The target was a cyclase from Chloroflexota.

Target sequence: MIHLHIEHGVGNYDAWKAAFDSDPAGRQKSGVRRYRILRPVDNPSTVIIDLEFDRLDQAEALLAAMQQVWKGIGGMFVNPPQWQIAEIMETREY

Starting nanobody (VHH) binder, numbered sequentially along its chain: QVQLQESGGGLVQAGGSLRLSCAASGRTSGINFIGWFRQAPGKEREFVATVYPRIDKIVYADFVKGRFTLSRDNAKNMVYLQMNSLKPEDTAVYYCGALARLEDDDIILVEFYWGQGTQVTVSS

This is the structural model for those sequences.
């Protein structure tokens, strides 16, 4: 399982959310198993997007598509996107 | 391939109005979102208004504050920007921009297209 972590600041959450909900990068067809949108409790202008995939190549492909999307919506960001791809070593539900 | 052509720019006095038009052609069925962006001299391009047809939503930049209205004519593949109460600060080159997603077999191609731009100049 592969985890893609993305974060950036937004000045207008509703504007950003509309772009995200339109799914311009094609999350489901790209193999996203699930995603979460989070906001740091101490920094409400930041948006965190955590996505899970089966394979690294799927995460890399979605990231490349998102970089094209960011050309059109990057003006909504108050700071540029940062990202990290990680391997999920453990998942537990209580 | 998507081609975008803007028109309707010009010189107008402060408080005036202009209507910009964007004609989309080519593989327009793949457009995921389309809208207006602007670039003033010495500044980076910024979004003005976009429409997301799949969720039937239009989003405006905060600086618009109700002065601009985005509309579409789907039969003609046209996107319009009605700009009212224009200010000198609105002076910029206005671009039509569109994100297209092309799905061929299991390959997804995502690409952003720009028009050539139309100049809007608002004199005080």

All structures and binding changes described here were predicted by a computational model, and none was observed experimentally.

## Trial 1: V59D

V59D replaced the binder's CDR2 residue Val59, which rested against target Ala15. Computed binding went down relative to the starting design. Asp59 still touched Ala15, but hydrogen bonds from binder Asp62 to target Asn12 and from binder Arg101 to the target Asp23 backbone were lost. A carboxylate was probably a poor partner for alanine's methyl group.

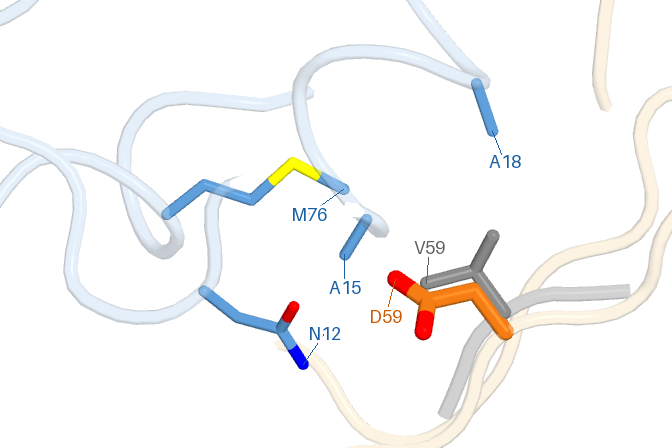
V59D near target Asn12, Ala15, Ala18 and Met76, with the old side chain in gray, the new one in orange and target residues in blue. The close-ups each come from a single predicted structure, whose polar contacts are dashed; the text follows the consensus of the predictions, so the two can differ.

## Trial 2: V59D/D105V

Again made on the starting design, V59D/D105V changed Val59, beside target Ala15, and CDR3 Asp105, which grazed target Lys29. The predicted loss was large. The model could not place this binder with confidence, so no new contacts could be assigned. Since V59D alone had cost less, D105V appeared to add to the loss, perhaps by removing a weak attraction to the lysine.

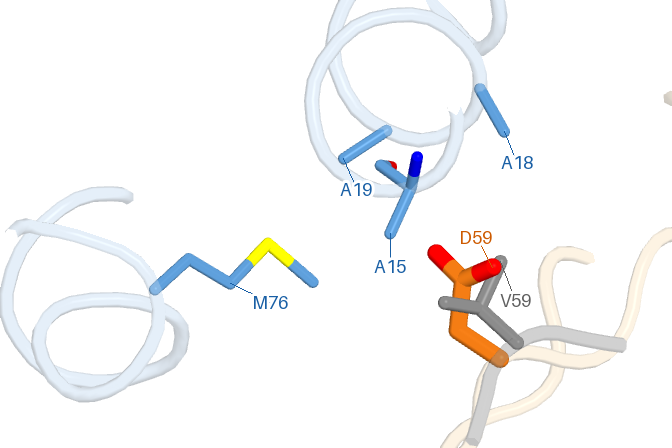
V59D with target Ala15, Ala18, Ala19 and Met76.

## Trial 3: F112T

F112T replaced a CDR3 phenylalanine that lay against target Lys71 and Gly72. The modelled interface improved greatly, and this became the best design so far.

Thr112 packed against target Ile73 and hydrogen-bonded to its backbone. The binder also shifted: its Phe33 left target Pro24 and reached Phe77, while its Phe37 moved from Gly72 to Ile73 and Met76. The smaller side chain probably let these rings settle onto the target's hydrophobic residues, while its hydroxyl supplied a polar anchor.

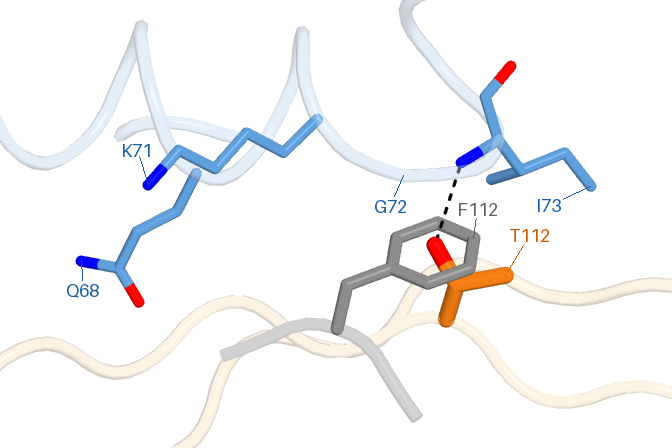
F112T with target Gln68, Lys71, Gly72 and Ile73.

## Trial 4: G97D

G97D added a side chain at Gly97 in CDR3, which made only marginal contact with target Ile73. The variant was predicted to bind far more weakly than the best design so far. Asp97 brushed target Gly72, and binder Phe33 and Phe37 both lost target Phe77, with Phe37 also losing Met76. The added bulk and charge likely disturbed the neighbouring aromatic packing.

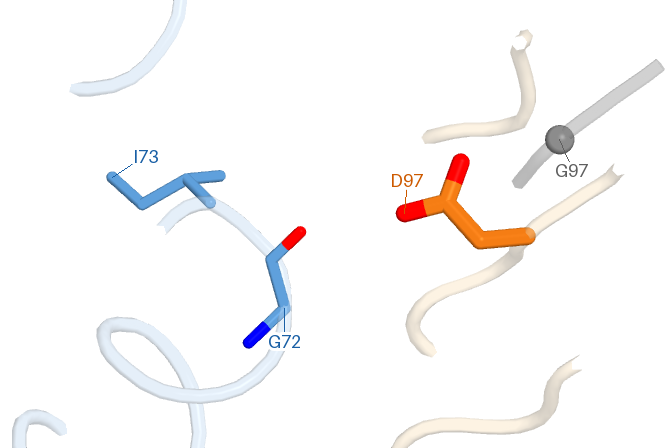
G97D with target Gly72 and Ile73.

## Trial 5: N32Y/G97M

N32Y/G97M changed CDR1 Asn32, which hydrogen-bonded to target Ser22 and touched Pro24, together with Gly97, at the edge of target Ile73. Computed binding fell. Tyr32 lay across target Ser22, Asp23 and Pro24 without those hydrogen bonds, and Met97 found no stable partner. Binder Phe33 again lost target Phe77, and binder Phe37 lost Ile73 and Met76. Either the missing bonds or crowding at position 97 could have been responsible.

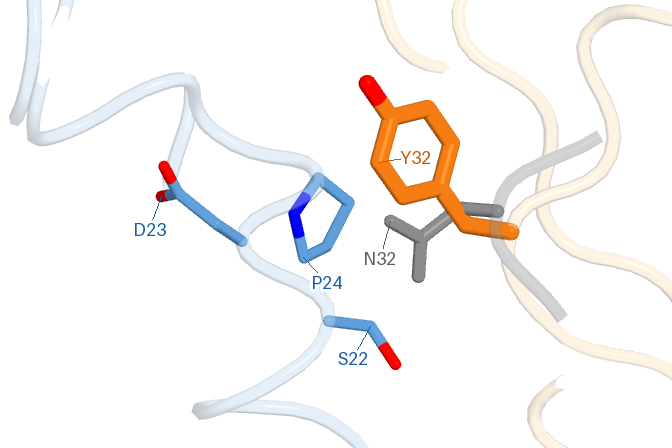
N32Y with target Ser22, Asp23 and Pro24.

## Trial 6: I108F

I108F replaced CDR3 Ile108, whose backbone hydrogen-bonded to target Gln68. The modelled interface deteriorated. Phe108 reached target Ala61 and Ala65, but the backbones of binder residues 108 and 110 both lost their bonds to Gln68. Accommodating the ring may have pulled this stretch of the loop out of position.

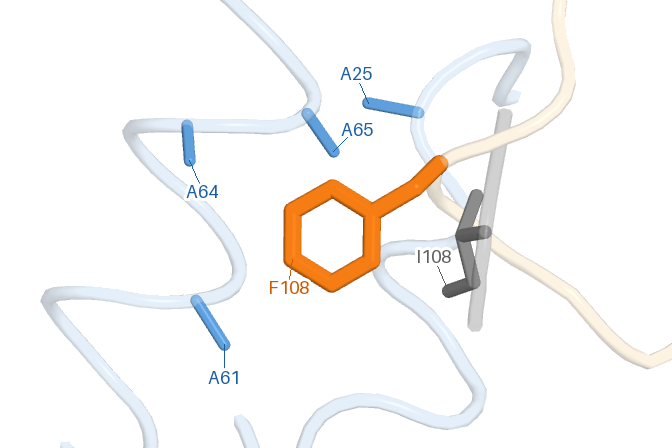
I108F with target Ala25, Ala61, Ala64 and Ala65.

## Trial 7: R101Y

R101Y replaced CDR3 Arg101, which touched target Pro24 and hydrogen-bonded to the backbone of Asp23 and Pro24. The result was a predicted loss. Tyr101 kept the Asp23 bond and the packing but not the bond to Pro24, and binder Val110 lost its backbone bond to target Gln68. A rigid ring was probably less able than a flexible polar chain to reach the Pro24 carbonyl.

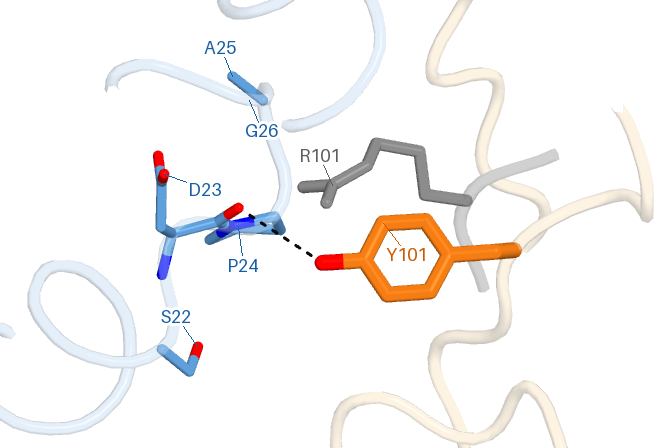
R101Y with target Ser22, Asp23, Pro24, Ala25 and Gly26.

## Trial 8: V110P

V110P replaced CDR3 Val110, which sat against target Gln68 and Val69 and made a backbone hydrogen bond to Gln68. Computed binding was essentially unchanged, and the replacement was not kept. Pro110 lacked the hydrogen bond but covered target Ala65, Gln68 and Val69. Its compact nonpolar ring apparently fitted this helix well enough to compensate.

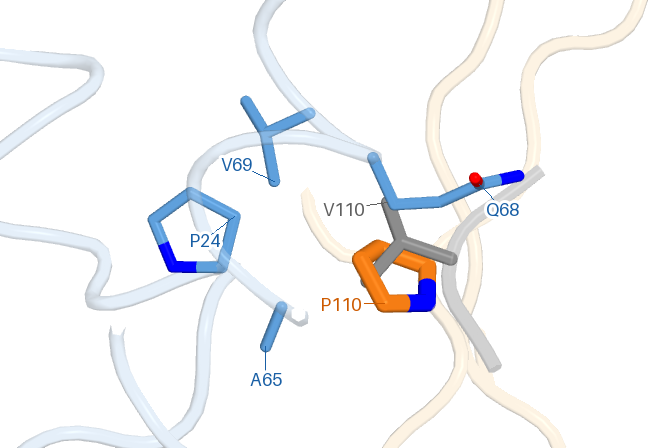
V110P with target Pro24, Ala65, Gln68 and Val69.

## Trial 9: Y52F/T112A

Y52F/T112A removed hydroxyl groups from CDR2 Tyr52, which covered target Ala18, Ala19 and Ser22, and from Thr112, which bonded to the target Ile73 backbone. This design was predicted to bind more weakly. Phe52 kept the tyrosine's contacts, whereas Ala112 touched Ile73 without a hydrogen bond, and binder Phe37 lost target Phe77. The missing bond was a plausible cause, although this trial alone could not separate the replacements.

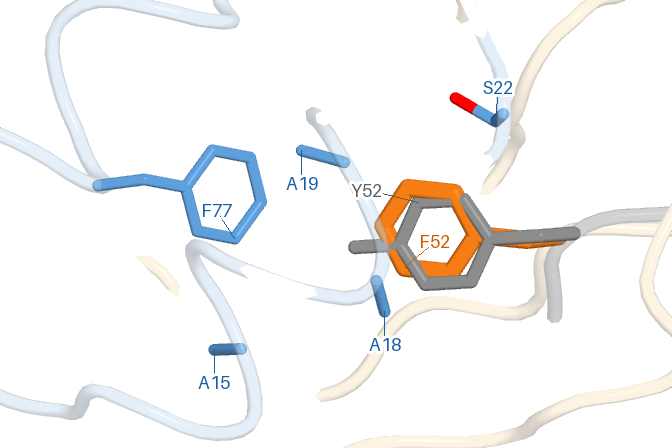
Y52F with target Ala15, Ala18, Ala19, Ser22 and Phe77.

## Trial 10: Y52V

Y52V put a small branched side chain in place of the ring covering target Ala18, Ala19 and Ser22. The modelled interface was about as good as before, so Tyr52 stayed. Val52 retained Ala18 and Ser22, and binder Phe33 picked up Ala19. Binder Ile55 lost target Ala18 and Asp21, while the binder's Tyr60 backbone gained a bond to target Asn12. These changes seemed to offset one another, suggesting that a ring was not essential.

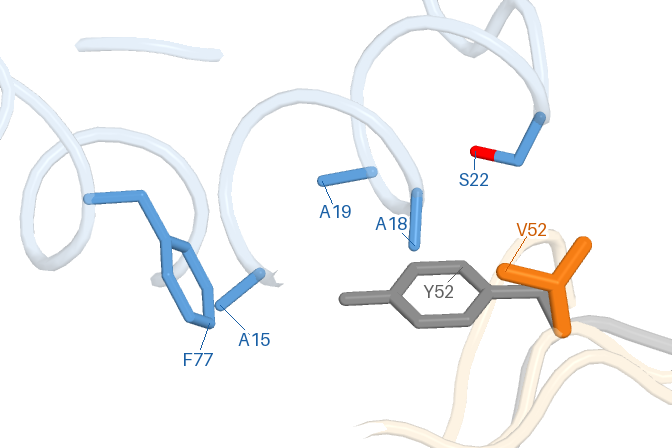
Y52V with target Ala15, Ala18, Ala19, Ser22 and Phe77.

## Trial 11: Y52F/L99N

Y52F/L99N changed Tyr52, over target Ala18, Ala19 and Ser22, and CDR3 Leu99, which packed against target Val69 and Ile73. Computed binding dropped sharply. The binder shifted, leaving Asn99 with only Val69 and Phe52 with only Ala19. Binder Asn32 lost its bonds to target Ser22, and binder Phe33 lost target Phe77. A polar amide was probably ill suited to the hydrophobic site that leucine had filled, though both replacements could have contributed.

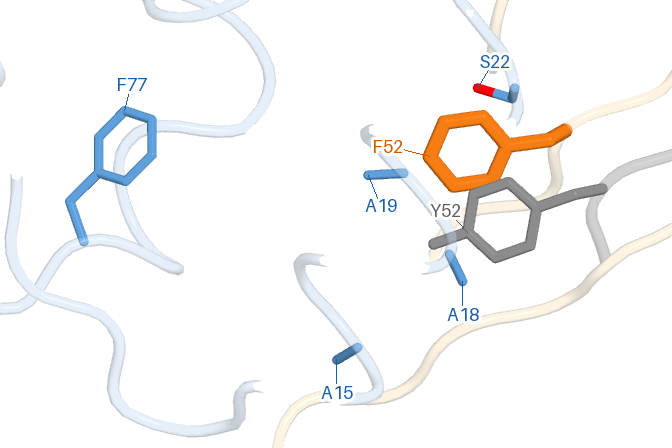
Y52F with target Ala15, Ala18, Ala19, Ser22 and Phe77.

## Trial 12: G97E

G97E placed a glutamate where Gly97 skimmed target Ile73. A large predicted loss followed. Glu97 pressed against target Gly72, while binder Phe33 lost target Phe77 and binder Phe37 lost Ile73 and Met76. As with aspartate and methionine, a side chain here appeared to dislodge the rings from the hydrophobic patch.

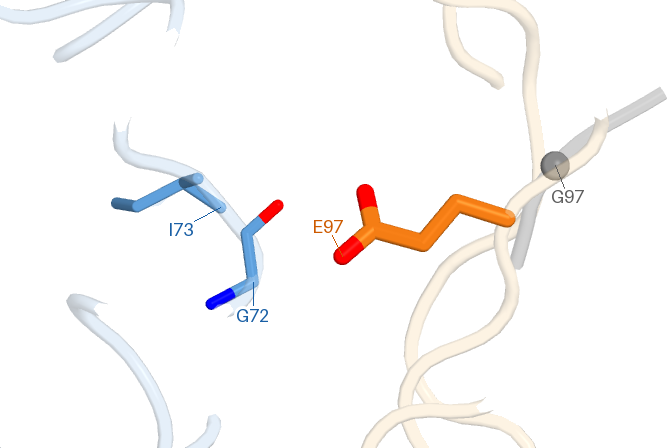
G97E with target Gly72 and Ile73.

## Trial 13: R101P

R101P replaced the arginine that bonded to the backbone of target Asp23 and Pro24. The modelled interface deteriorated. Pro101 made no lasting contact with the target, and binder Val110 lost both its bond and its packing with target Gln68. Proline cannot donate a hydrogen bond, which likely left CDR3 less well tethered to the target loop.

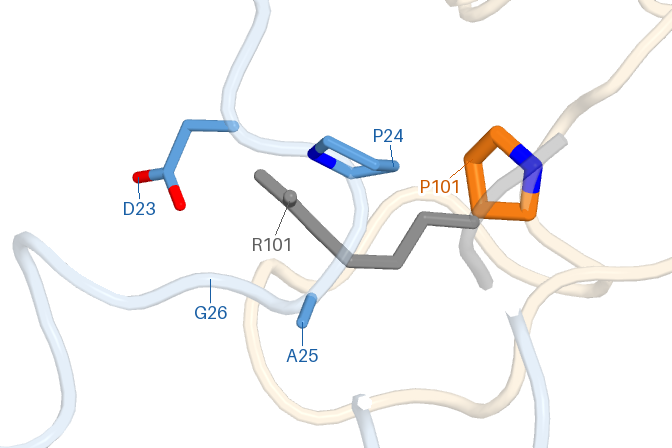
R101P with target Asp23, Pro24, Ala25 and Gly26.

## Trial 14: V110D

V110D introduced a charge at Val110, which lay against target Gln68 and Val69 and bonded to Gln68 through its backbone. Computed binding went down. Asp110 left both residues and touched target Pro24 instead. Given that proline had been tolerated, the loss of nonpolar packing probably mattered more than the loss of the hydrogen bond.

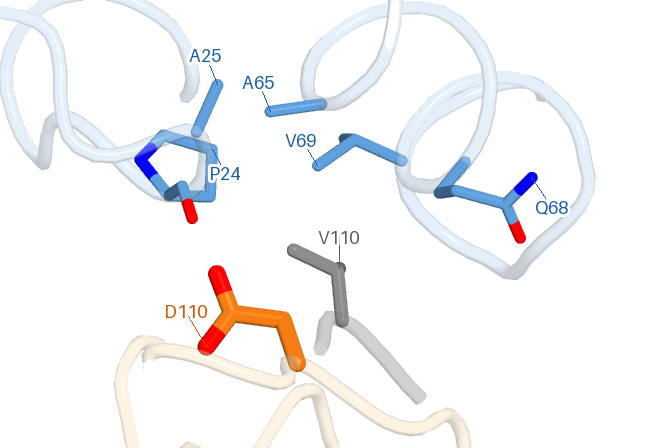
V110D with target Pro24, Ala25, Ala65, Gln68 and Val69.

## Trial 15: Y52F

Y52F, made alone, removed the hydroxyl from the ring over target Ala18, Ala19 and Ser22. The variant was predicted to bind more tightly and became the best design so far, carrying F112T and Y52F.

Phe52 kept the same partners. Binder Asn32 gained packing with target Ser22 and the binder's Tyr60 backbone bonded to target Asn12, although binder Phe37 lost target Phe77. A fully nonpolar ring may have better suited the alanine-rich helix. The result also pointed to T112A and L99N as the causes of the losses in trials 9 and 11.

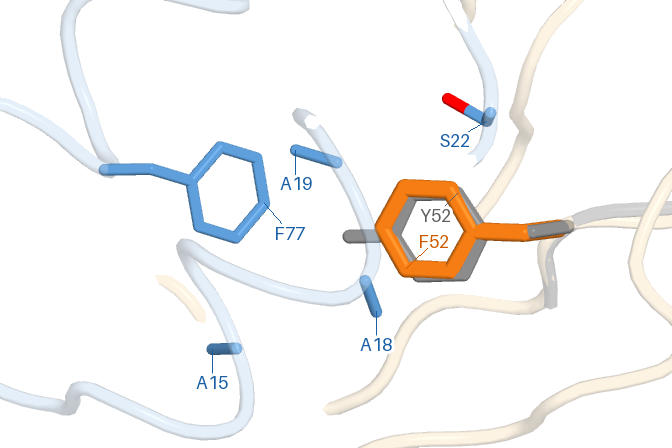
Y52F with target Ala15, Ala18, Ala19, Ser22 and Phe77.

## Trial 16: G97R

G97R put a long, positively charged side chain at Gly97, which lightly touched target Ile73. The modelled interface deteriorated severely. Arg97 packed against target Gly72 and bonded to its backbone, but binder Phe33 lost target Phe77 and binder Phe37 lost Ile73. Since acidic, basic and nonpolar side chains had all come with similar disruption, lack of room was the likeliest common cause.

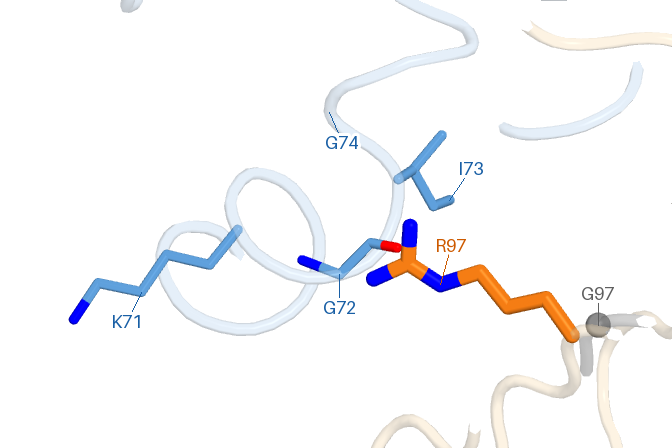
G97R with target Lys71, Gly72, Ile73 and Gly74.

## Trial 17: I55V/R101Q

I55V/R101Q shortened CDR2 Ile55, which touched target Ala18 and Asp21, and Arg101, which bonded to the target Asp23 and Pro24 backbone and contacted Pro24 and Gly26. There was a predicted gain, and both replacements joined the best design so far.

Val55 kept the isoleucine's partners. Gln101 retained the packing and the backbone bond with Pro24, a bond that tyrosine and proline had both lacked. Binder Phe37 regained target Phe77, while binder Asn32 lost its bond to the target Ser22 side chain. The contacts did not clearly explain the gain, and neither replacement was tested alone.

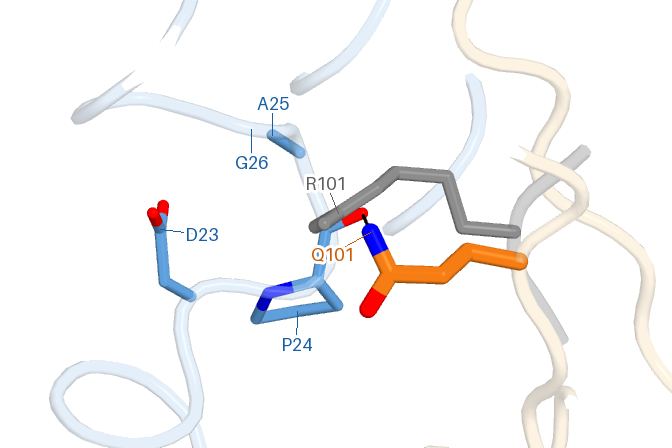
R101Q with target Asp23, Pro24, Ala25 and Gly26.

## Trial 18: I108L

I108L replaced Ile108, which now rested against target Ala25, Gly26 and Lys29. Computed binding held roughly level, and isoleucine was retained. Leu108 only grazed target Pro24, Ala25 and Gly26. Close packing here therefore seemed to contribute little, and a side chain of the same size was accommodated more readily than phenylalanine had been.

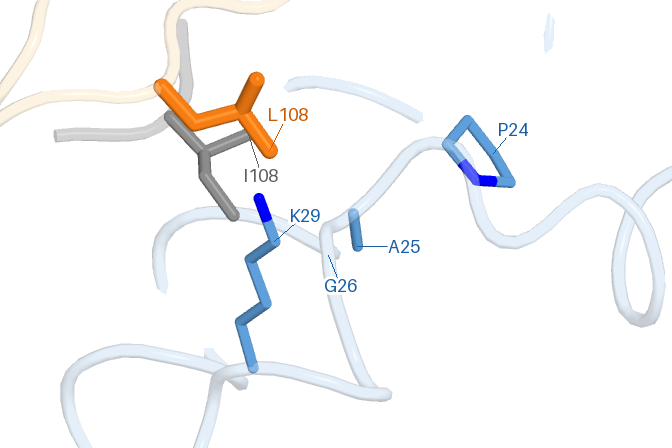
I108L with target Pro24, Ala25, Gly26 and Lys29.

## Trial 19: F52E

F52E replaced the ring that by now contacted target Ala18, Ala19 and Phe77. The design was predicted to bind much more weakly. Glu52 touched only target Ser22, and neighbouring binder Val55 lost target Ala18 and Asp21. A carboxylate was probably costly to bury on this nonpolar surface and may also have been repelled by Asp21.

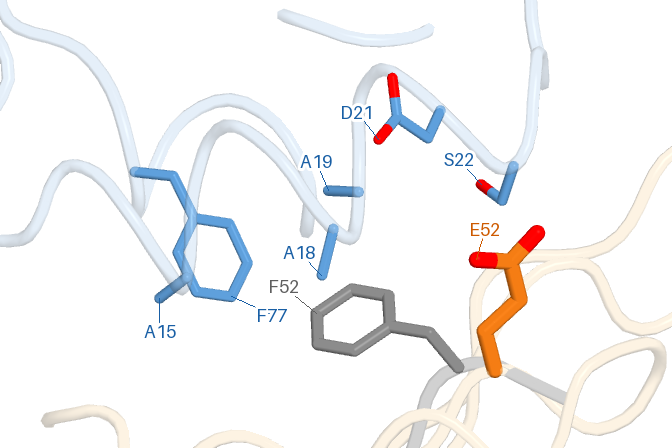
F52E with target Ala15, Ala18, Ala19, Asp21, Ser22 and Phe77.

## Overall best design

The best design came from trial 17 and carried Y52F/I55V/R101Q/F112T. It was predicted to bind far more tightly than the starting design, and its interface was modelled with confidence.

Final sequence: QVQLQESGGGLVQAGGSLRLSCAASGRTSGINFIGWFRQAPGKEREFVATVFPRVDKIVYADFVKGRFTLSRDNAKNMVYLQMNSLKPEDTAVYYCGALAQLEDDDIILVETYWGQGTQVTVSS

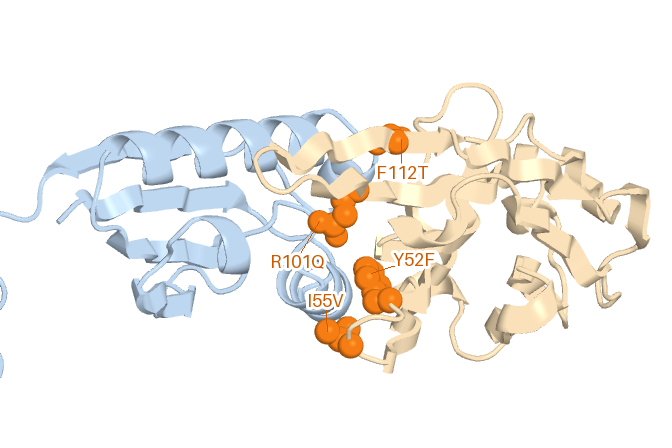
The whole final complex, with the target in pale blue, the binder in pale orange and side chains that differ from the start as orange spheres.

## What the predictions favored

The predictions favored nonpolar coverage of two target surfaces. The patch formed by Val69, Ile73, Met76 and Phe77 was covered by binder Phe33, Phe37, Phe47, Leu99, Val110 and Trp114. Fitting against it appeared to require glycine at binder position 97, a hydrophobic residue at 99 and a compact nonpolar one at 110. The target helix bearing Ala15, Ala18 and Ala19 suited nonpolar side chains at binder positions 52, 55 and 59, with phenylalanine the best of those tried at 52.

Around these surfaces, the favored design used modest polar side chains to reach the target backbone: Thr112 to Ile73, Gln101 to Pro24 and Asn32 to Ser22. The evidence was strongest for threonine at 112, where the single replacement gave a large predicted gain.

The predictions argued against acidic residues at binder positions 52, 59 and 110, a polar residue at 99, every side chain tried at 97, proline at 101, and bulky rings at 101, 108 and 112.